Biochemist: The target is the molybdopterin synthase catalytic subunit from Verrucomicrobiales: MHKLDLFLSNKALENTDPEWNPQFGAELIFWGVVRKIEKGKIIKGIEYSSYEDMAYKIAKNMSDEAFTKFGDHNAKIIHRIGFVPVCKPSVVLRVSTPHSKSSYQLSEWYLDKIKNTLPIWKKFI

The binder is a nanobody, starting as: QVQLQESGGGLVQPGGSLRLSCAASGSLSSLDGLGWYRQPPGKQREWVATITSKGKLFYADSVKGRFAISRDNAKNTVYLQMNDLKPEDTAVYYCNAPKDPEPSWGQGTQVTVSS

Computed backbone of the complex, before any changes:
Amino acid sequence: MHKLDLFLSNKALENTDPEWNPQFGAELIFWGVVRKIEKGKIIKGIEYSSYEDMAYKIAKNMSDEAFTKFGDHNAKIIHRIGFVPVCKPSVVLRVSTPHSKSSYQLSEWYLDKIKNTLPIWKKFI
Amino acid sequence: QVQLQESGGGLVQPGGSLRLSCAASGSLSSLDGLGWYRQPPGKQREWVATITSKGKLFYADSVKGRFAISRDNAKNTVYLQMNDLKPEDTAVYYCNAPKDPEPSWGQGTQVTVSS
């Protein structure tokens, strides 16, 4: 049993409480926030873009792979598109699992996938 | 950082075929989600196809059934086989991967489909 919901948002990120699953006793929430200094340079923010059809197709596949490696879970990724200024969040990841150990493993795994596999491109401004 | 170079474009008649190559300067096994993109004349760059490091294939609806993406890790090369080409496939084709940091976009390879 597993599900990943991906949302690409042009608005400031919100993080509302989910419907809790009676089988899941742990949830881990990660916020990615735009830093002032990137690659040794001061920036004003990050411009994010995505190929949405590609993003949703790839995301559909990701939860199956995660289930095979780490077991039952729900995950939600909300990623901001457009300009995100310094000190504002660009992404929130929520991972709900039966027990806490797998929530840490899955969160690390999903963050790597957001960074290196999801087609979300960034440009420092 | 891995550098990517496109080749294999050209002029072809409608219904024809071409095979594009994307050569990498480093190991492809470190790149997940390597794929092809195209920019038609006067339009924004759009996604075409992606192959993951585990060999999963994804296609835009407009090319599914006509194009095939593949990978040769020994040659550090990703291919795009384009069959049943149509005038709307005319574009500069690029390869890239959504990686942090993102590889730079190259000059691409021109594909022109005209009667």

Numbering each chain sequentially, how does the starting design sit?

Structural biologist: Every structure and outcome here is predicted, with no experimental check. Binder framework residues Y37 and W47 lie against the target's Y51 and M54. In CDR2, F58 rests on a target helix and K54 forms a salt bridge with its E65. CDR1's D32 hydrogen-bonds to target T117, while CDR3 gathers around target P119, W121 and K122.

Biochemist: Is the effect of K56T+P98R+D100A on affinity positive, negative or null?

Structural biologist: Strongly negative, in the prediction. In the starting design, binder P98 lies against target P119 and W121, D100 pairs with target K122, and K56 grazes target N61. The variant cannot be placed reliably. Arginine may suit that nonpolar patch poorly, but the mutations aren't separated.

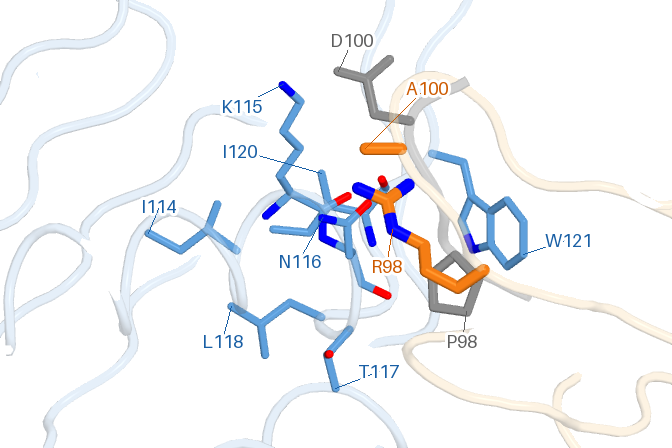
P98R and D100A laid onto the earlier pose near target T117, I120 and W121, with old side chains gray, new ones orange and target residues blue. In every panel, a dashed line is a polar contact in that particular model; the text goes by what most predictions agree on, which may be fewer bonds.

Biochemist: Would D32Y+T50R+N96G leave binding unaffected?

Structural biologist: No, predicted binding drops. The trial replaces the binder residues meeting target T117, M54 and W121, respectively, and no dependable pose emerges. A long, charged arginine beside M54 could be awkward, though any of the three might be responsible.

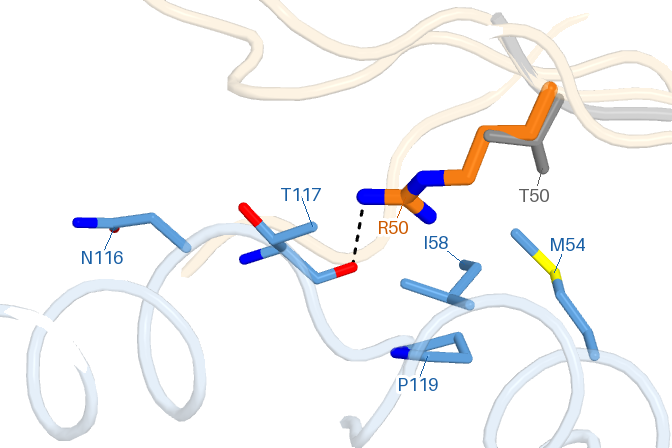
T50R with target M54, I58 and P119.

Biochemist: Would G33V+F58Q+E102W be preferred over the incumbent?

Structural biologist: No, the incumbent is predicted to bind far better. Binder G33 has no lasting contact to lose, but F58 covers target K57, I58 and N61, and E102 leans on target W121. The variant's placement is too uncertain to show which change matters.

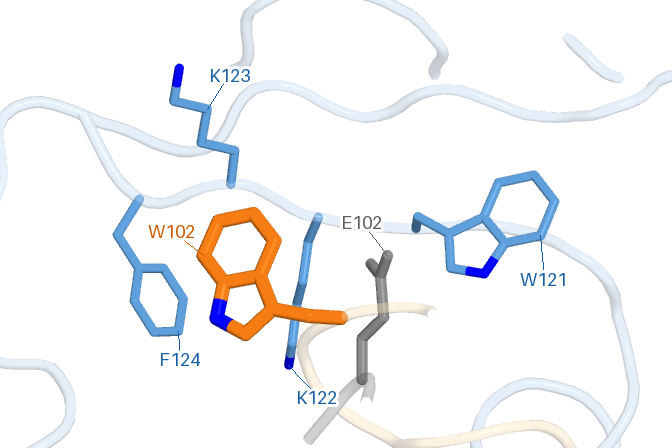
E102W with target W121, K122 and F124.

Biochemist: Should P98F be avoided?

Structural biologist: In this background, yes: predicted binding falls sharply. Proline here fits against target P119 and W121 and restrains the CDR3 backbone. Phenylalanine is bulkier and frees that backbone, but with no credible pose, the contacts can't tell us why it fails.

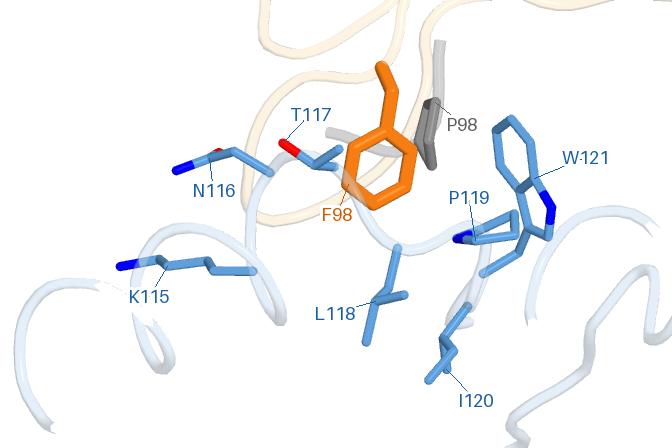
P98F laid onto the earlier pose near target P119, I120 and W121.

Biochemist: What's your verdict on G33L: help, hindrance or neither?

Structural biologist: A large predicted help, and it becomes the incumbent. Where glycine makes no lasting contact, leucine reaches from CDR1 to target I58, T117 and P119. It probably fills a mostly nonpolar gap between the helix and the loop. Binder D100 also picks up target F124.

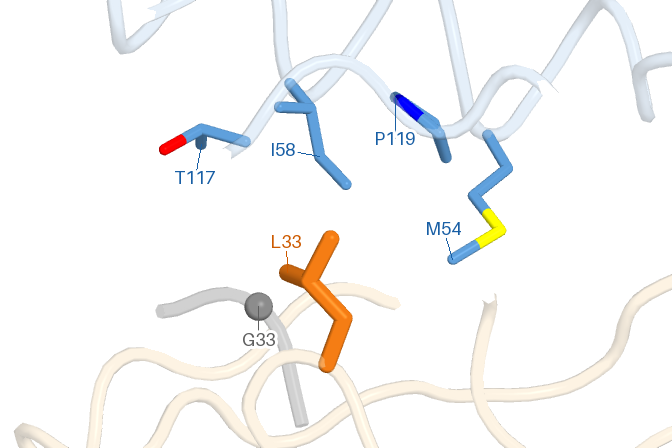
G33L with target M54, I58, T117 and P119.

Biochemist: On that new incumbent, is K56Y+F58L+N96W positive, negative or null?

Structural biologist: Predicted to be strongly negative. It removes binder K56's hydrogen bond to target N61, takes away the aromatic ring at 58, and puts a bulky tryptophan where N96 meets target W121. No trustworthy pose results, and the blame can't be apportioned.

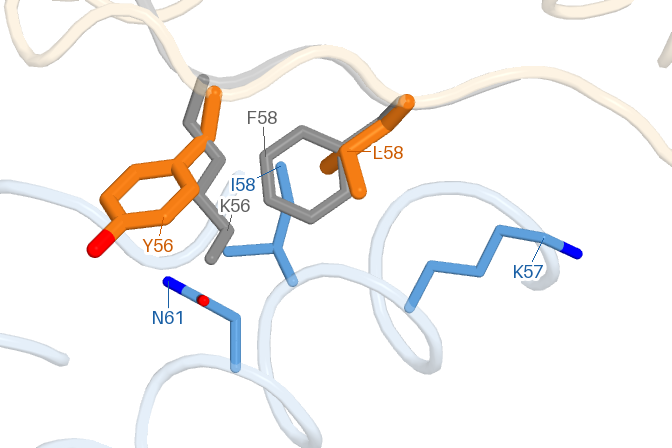
F58L and K56Y laid onto the earlier pose near target K57, I58 and N61.

Biochemist: Is it true that F58N alone would leave binding unchanged?

Structural biologist: No, computed binding drops steeply, and the nanobody has no well-defined placement. The phenylalanine ring spans target K57, I58 and N61. I infer that this stretch of helix needs a broad nonpolar cover, which small, polar asparagine cannot give.

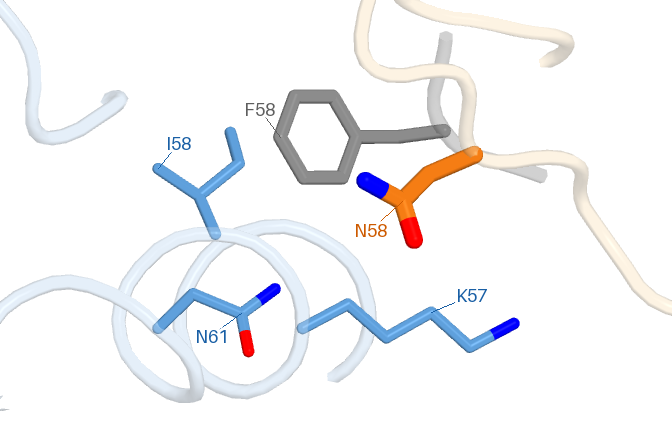
F58N with target K57, I58 and N61.

Biochemist: Would T50H+P98F+D100N beat the incumbent?

Structural biologist: No, the prediction strongly favors the incumbent. Binder H50 adds target I58 to its contact with M54, and F98 spreads across target L118 through W121. But N100 loses the aspartate's salt bridges to target K39 and K122, and binder N96, E102 and W105 leave W121. Those losses may outweigh the gains, though no single mutation can be blamed.

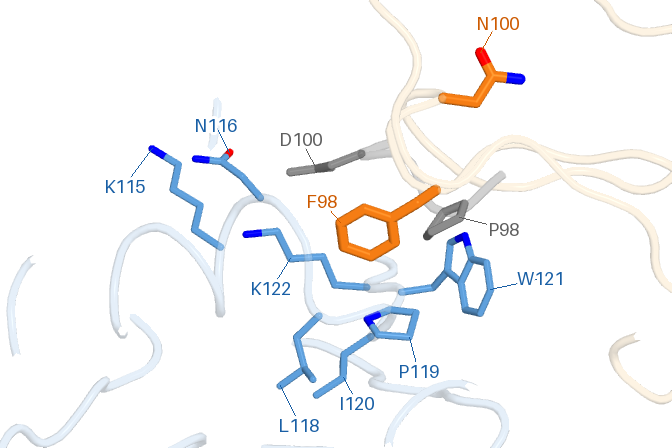
P98F and D100N with target L118, P119, I120, W121 and K122.

Biochemist: Is L33T one to avoid?

Structural biologist: Yes, predicted binding drops. Threonine keeps the contact with target T117 but loses I58 and P119, and binder D100 leaves target F124. It seems too short and polar to span the gap as leucine does.

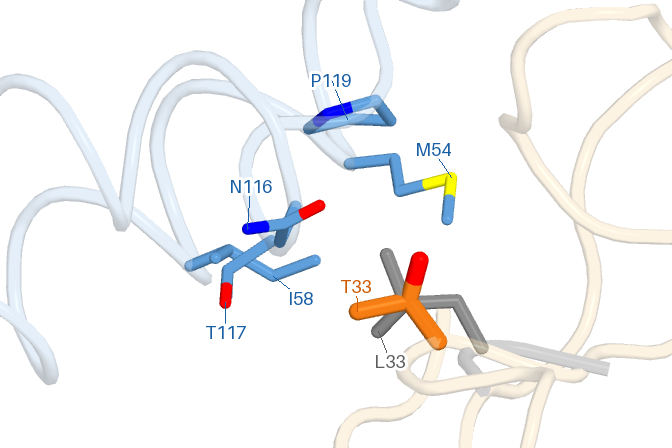
L33T with target I58, T117 and P119.

Biochemist: Does P101S help, hinder or neither?

Structural biologist: Neither, really, as modelled. This CDR3 proline only skims target K39, and serine only skims W121 and K122. Binder N96, P98 and D100 lose contacts, including D100's salt bridge to K39, at no evident cost. The incumbent stays.

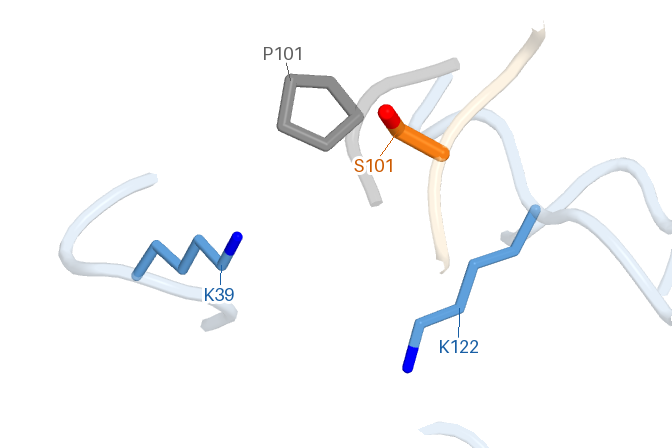
P101S with target K39 and K122.

Biochemist: And P101T: positive, negative or null?

Structural biologist: Null, by prediction. Threonine likewise just brushes target W121 and K122. Binder D100 gains a backbone hydrogen bond with K122, while N96 and P98 lose contacts and L33 trades target T117 for M54. Small polar residues at 101 appear to rearrange contacts without adding grip.

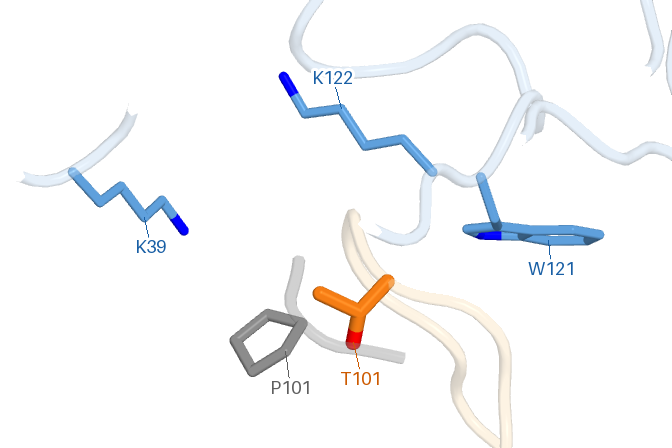
P101T with target K39, W121 and K122.

Biochemist: Would P103G leave binding as it is?

Structural biologist: No, predicted binding rises, making this the incumbent. The proline hardly reaches target W121 and glycine has no lasting contact, so the effect is probably indirect. Binder N96 switches from resting against W121 to hydrogen-bonding with it, while D100 pulls away from target K122 and F124. A more flexible backbone may let CDR3 settle differently.

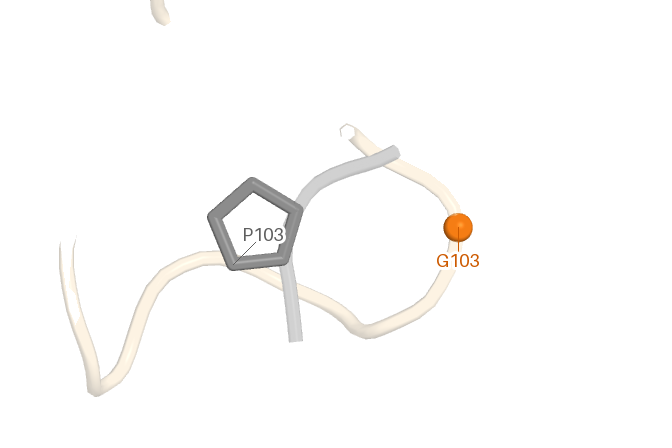
P103G, with the old binder laid onto the new pose and no target residue near enough to draw.

Biochemist: With L33 and G103 in place, would P98F be preferred over the incumbent?

Structural biologist: No, neither is predicted to bind better. Phenylalanine keeps target P119 and W121 and adds I120, and binder D100 and E102 gain contacts. Against that, binder L33 loses P119, Y37 loses W121, and N96 loses its hydrogen bond. A mutation so damaging in the starting design is tolerated here, so context matters.

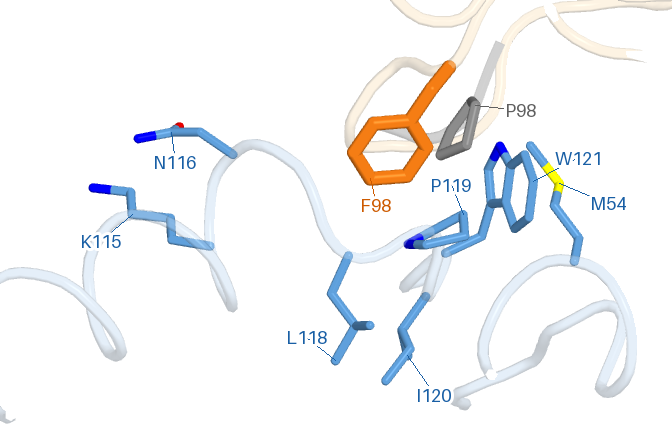
P98F with target P119, I120 and W121.

Biochemist: Should P98I be avoided?

Structural biologist: Yes, modelled binding drops. Isoleucine meets target P119 and W121 as proline does, but binder N96's hydrogen bond to W121 disappears. Phenylalanine also loses that bond, but may compensate by reaching I120, which isoleucine doesn't.

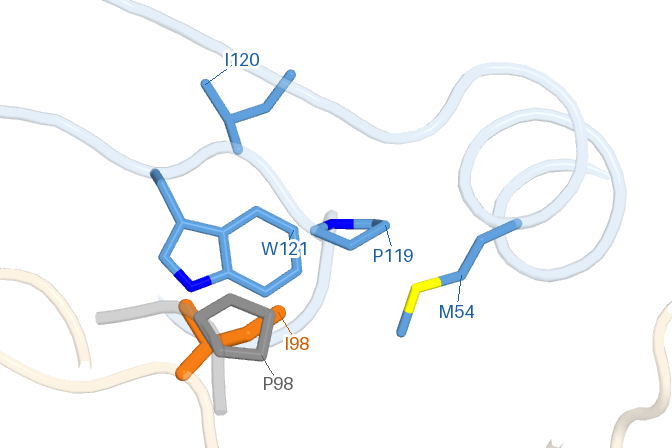
P98I with target P119, I120 and W121.

Biochemist: Your verdict on P98L?

Structural biologist: A predicted hindrance. Leucine keeps target P119 and W121 and adds T117, but it too misses I120 and costs the N96 hydrogen bond. Being hydrophobic is apparently not enough at 98; shape seems to count.

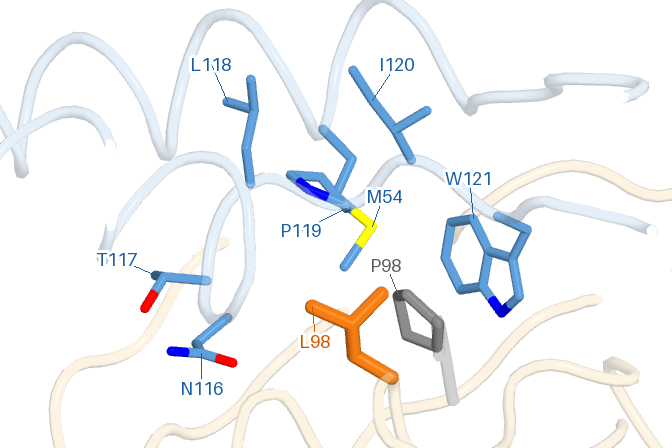
P98L with target T117, P119 and W121.

Biochemist: Which way does A97D move affinity, if at all?

Structural biologist: Downward, in the prediction. Alanine at this CDR3 position only grazes target W121, aspartate makes no lasting contact, and binder L33 shifts from target T117 to M54. That explains little, though an unpartnered charge might unsettle the base of the loop.

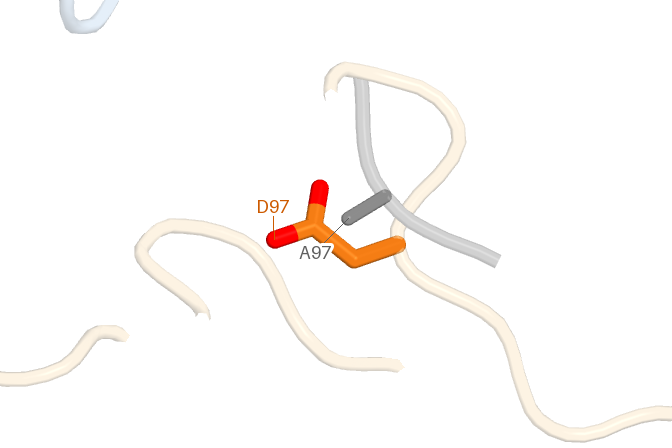
A97D, with no target residue near enough to draw.

Biochemist: Is binding indifferent to K99E?

Structural biologist: No, it is predicted to fall sharply, leaving no reliable pose. Binder K99 has only a glancing contact with target N116, which doesn't account for so large an effect. Reversing the charge might disturb CDR3, which already carries acidic D100 and E102.

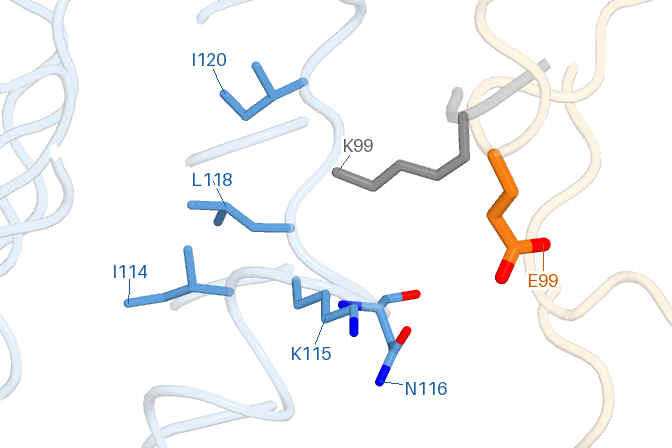
K99E laid onto the earlier pose near target K115, N116 and L118.

Biochemist: Would L33F be preferred over the incumbent?

Structural biologist: No, the incumbent's predicted binding is far better. Phenylalanine holds target I58 and T117 but loses P119, and binder N96's hydrogen bond goes too. With glycine and threonine also inferior, I read this as a gap that fits leucine and accommodates a rigid ring poorly.

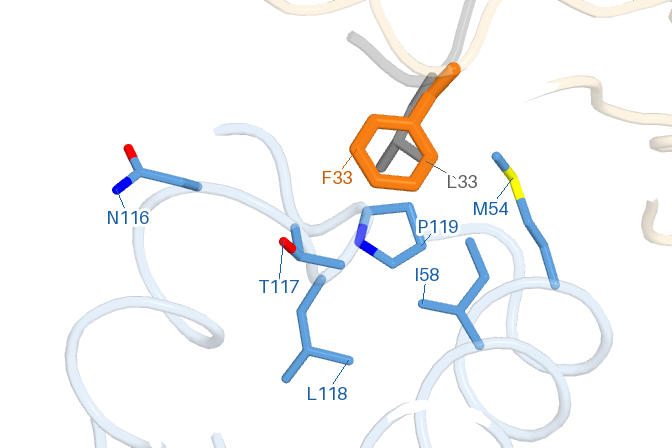
L33F with target I58, T117 and P119.

Biochemist: Should P98F+D100A+P101M be avoided?

Structural biologist: No, it boosts predicted binding and becomes the incumbent. Binder D100 and P101 have no lasting contacts beforehand. Now M101 nestles among target Y48, K115, I120 and K122, and its backbone hydrogen-bonds with those of K115 and K122. F98 adds target I120, A100 makes only light contact, and binder L33 loses T117. Since P98F alone is neutral, methionine anchoring the loop is a plausible explanation, but neither it nor D100A is tested alone.

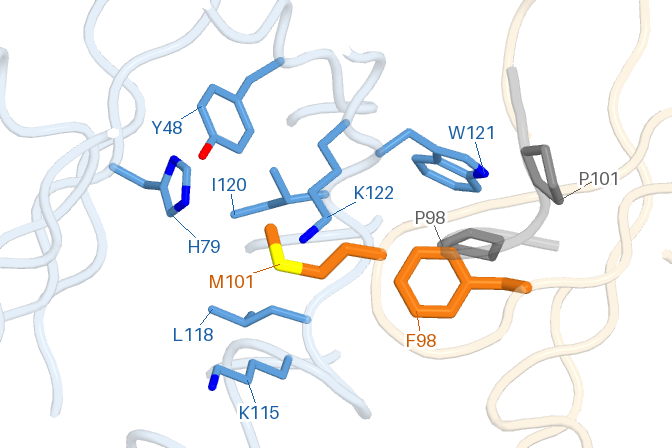
P101M and P98F near target Y48, K115, I120, W121 and K122, with the old binder laid onto the new pose.

Biochemist: Which design is best overall?

Structural biologist: That one, carrying G33L+P98F+D100A+P101M+P103G. It has a confidently modelled interface and is predicted to bind far better than the start. Its sequence is: QVQLQESGGGLVQPGGSLRLSCAASGSLSSLDLLGWYRQPPGKQREWVATITSKGKLFYADSVKGRFAISRDNAKNTVYLQMNDLKPEDTAVYYCNAFKAMEGSWGQGTQVTVSS

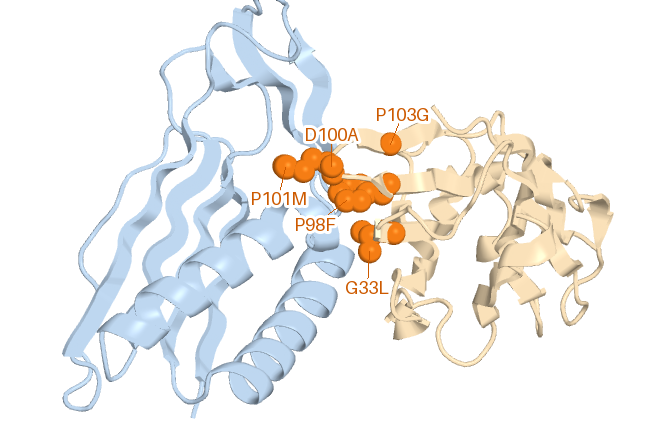
The whole final complex, target pale blue and binder pale orange, with side chains that differ from the start as orange spheres.

Biochemist: So what does this target want from a binder?

Structural biologist: The predictions favor well-fitted nonpolar side chains: leucine at binder 33 beside target P119, and phenylalanine at 58 over target K57, I58 and N61. Binder Y37 and W47 cover the area around target Y51 and M54, and binder K54 and D61 pair with target E65 and K57, though none of those four is varied.

In CDR3, they favor glycine at 103, with N96 hydrogen-bonding to target W121, and the combination of F98, A100 and M101 reaching target Y48, K115 and P119 through K122. They disfavor threonine or phenylalanine at 33, asparagine at 58, isoleucine or leucine at 98, and the acidic mutations A97D and K99E. Phenylalanine at 98 is tolerated only in some backgrounds, so it needs judging together with its neighbors.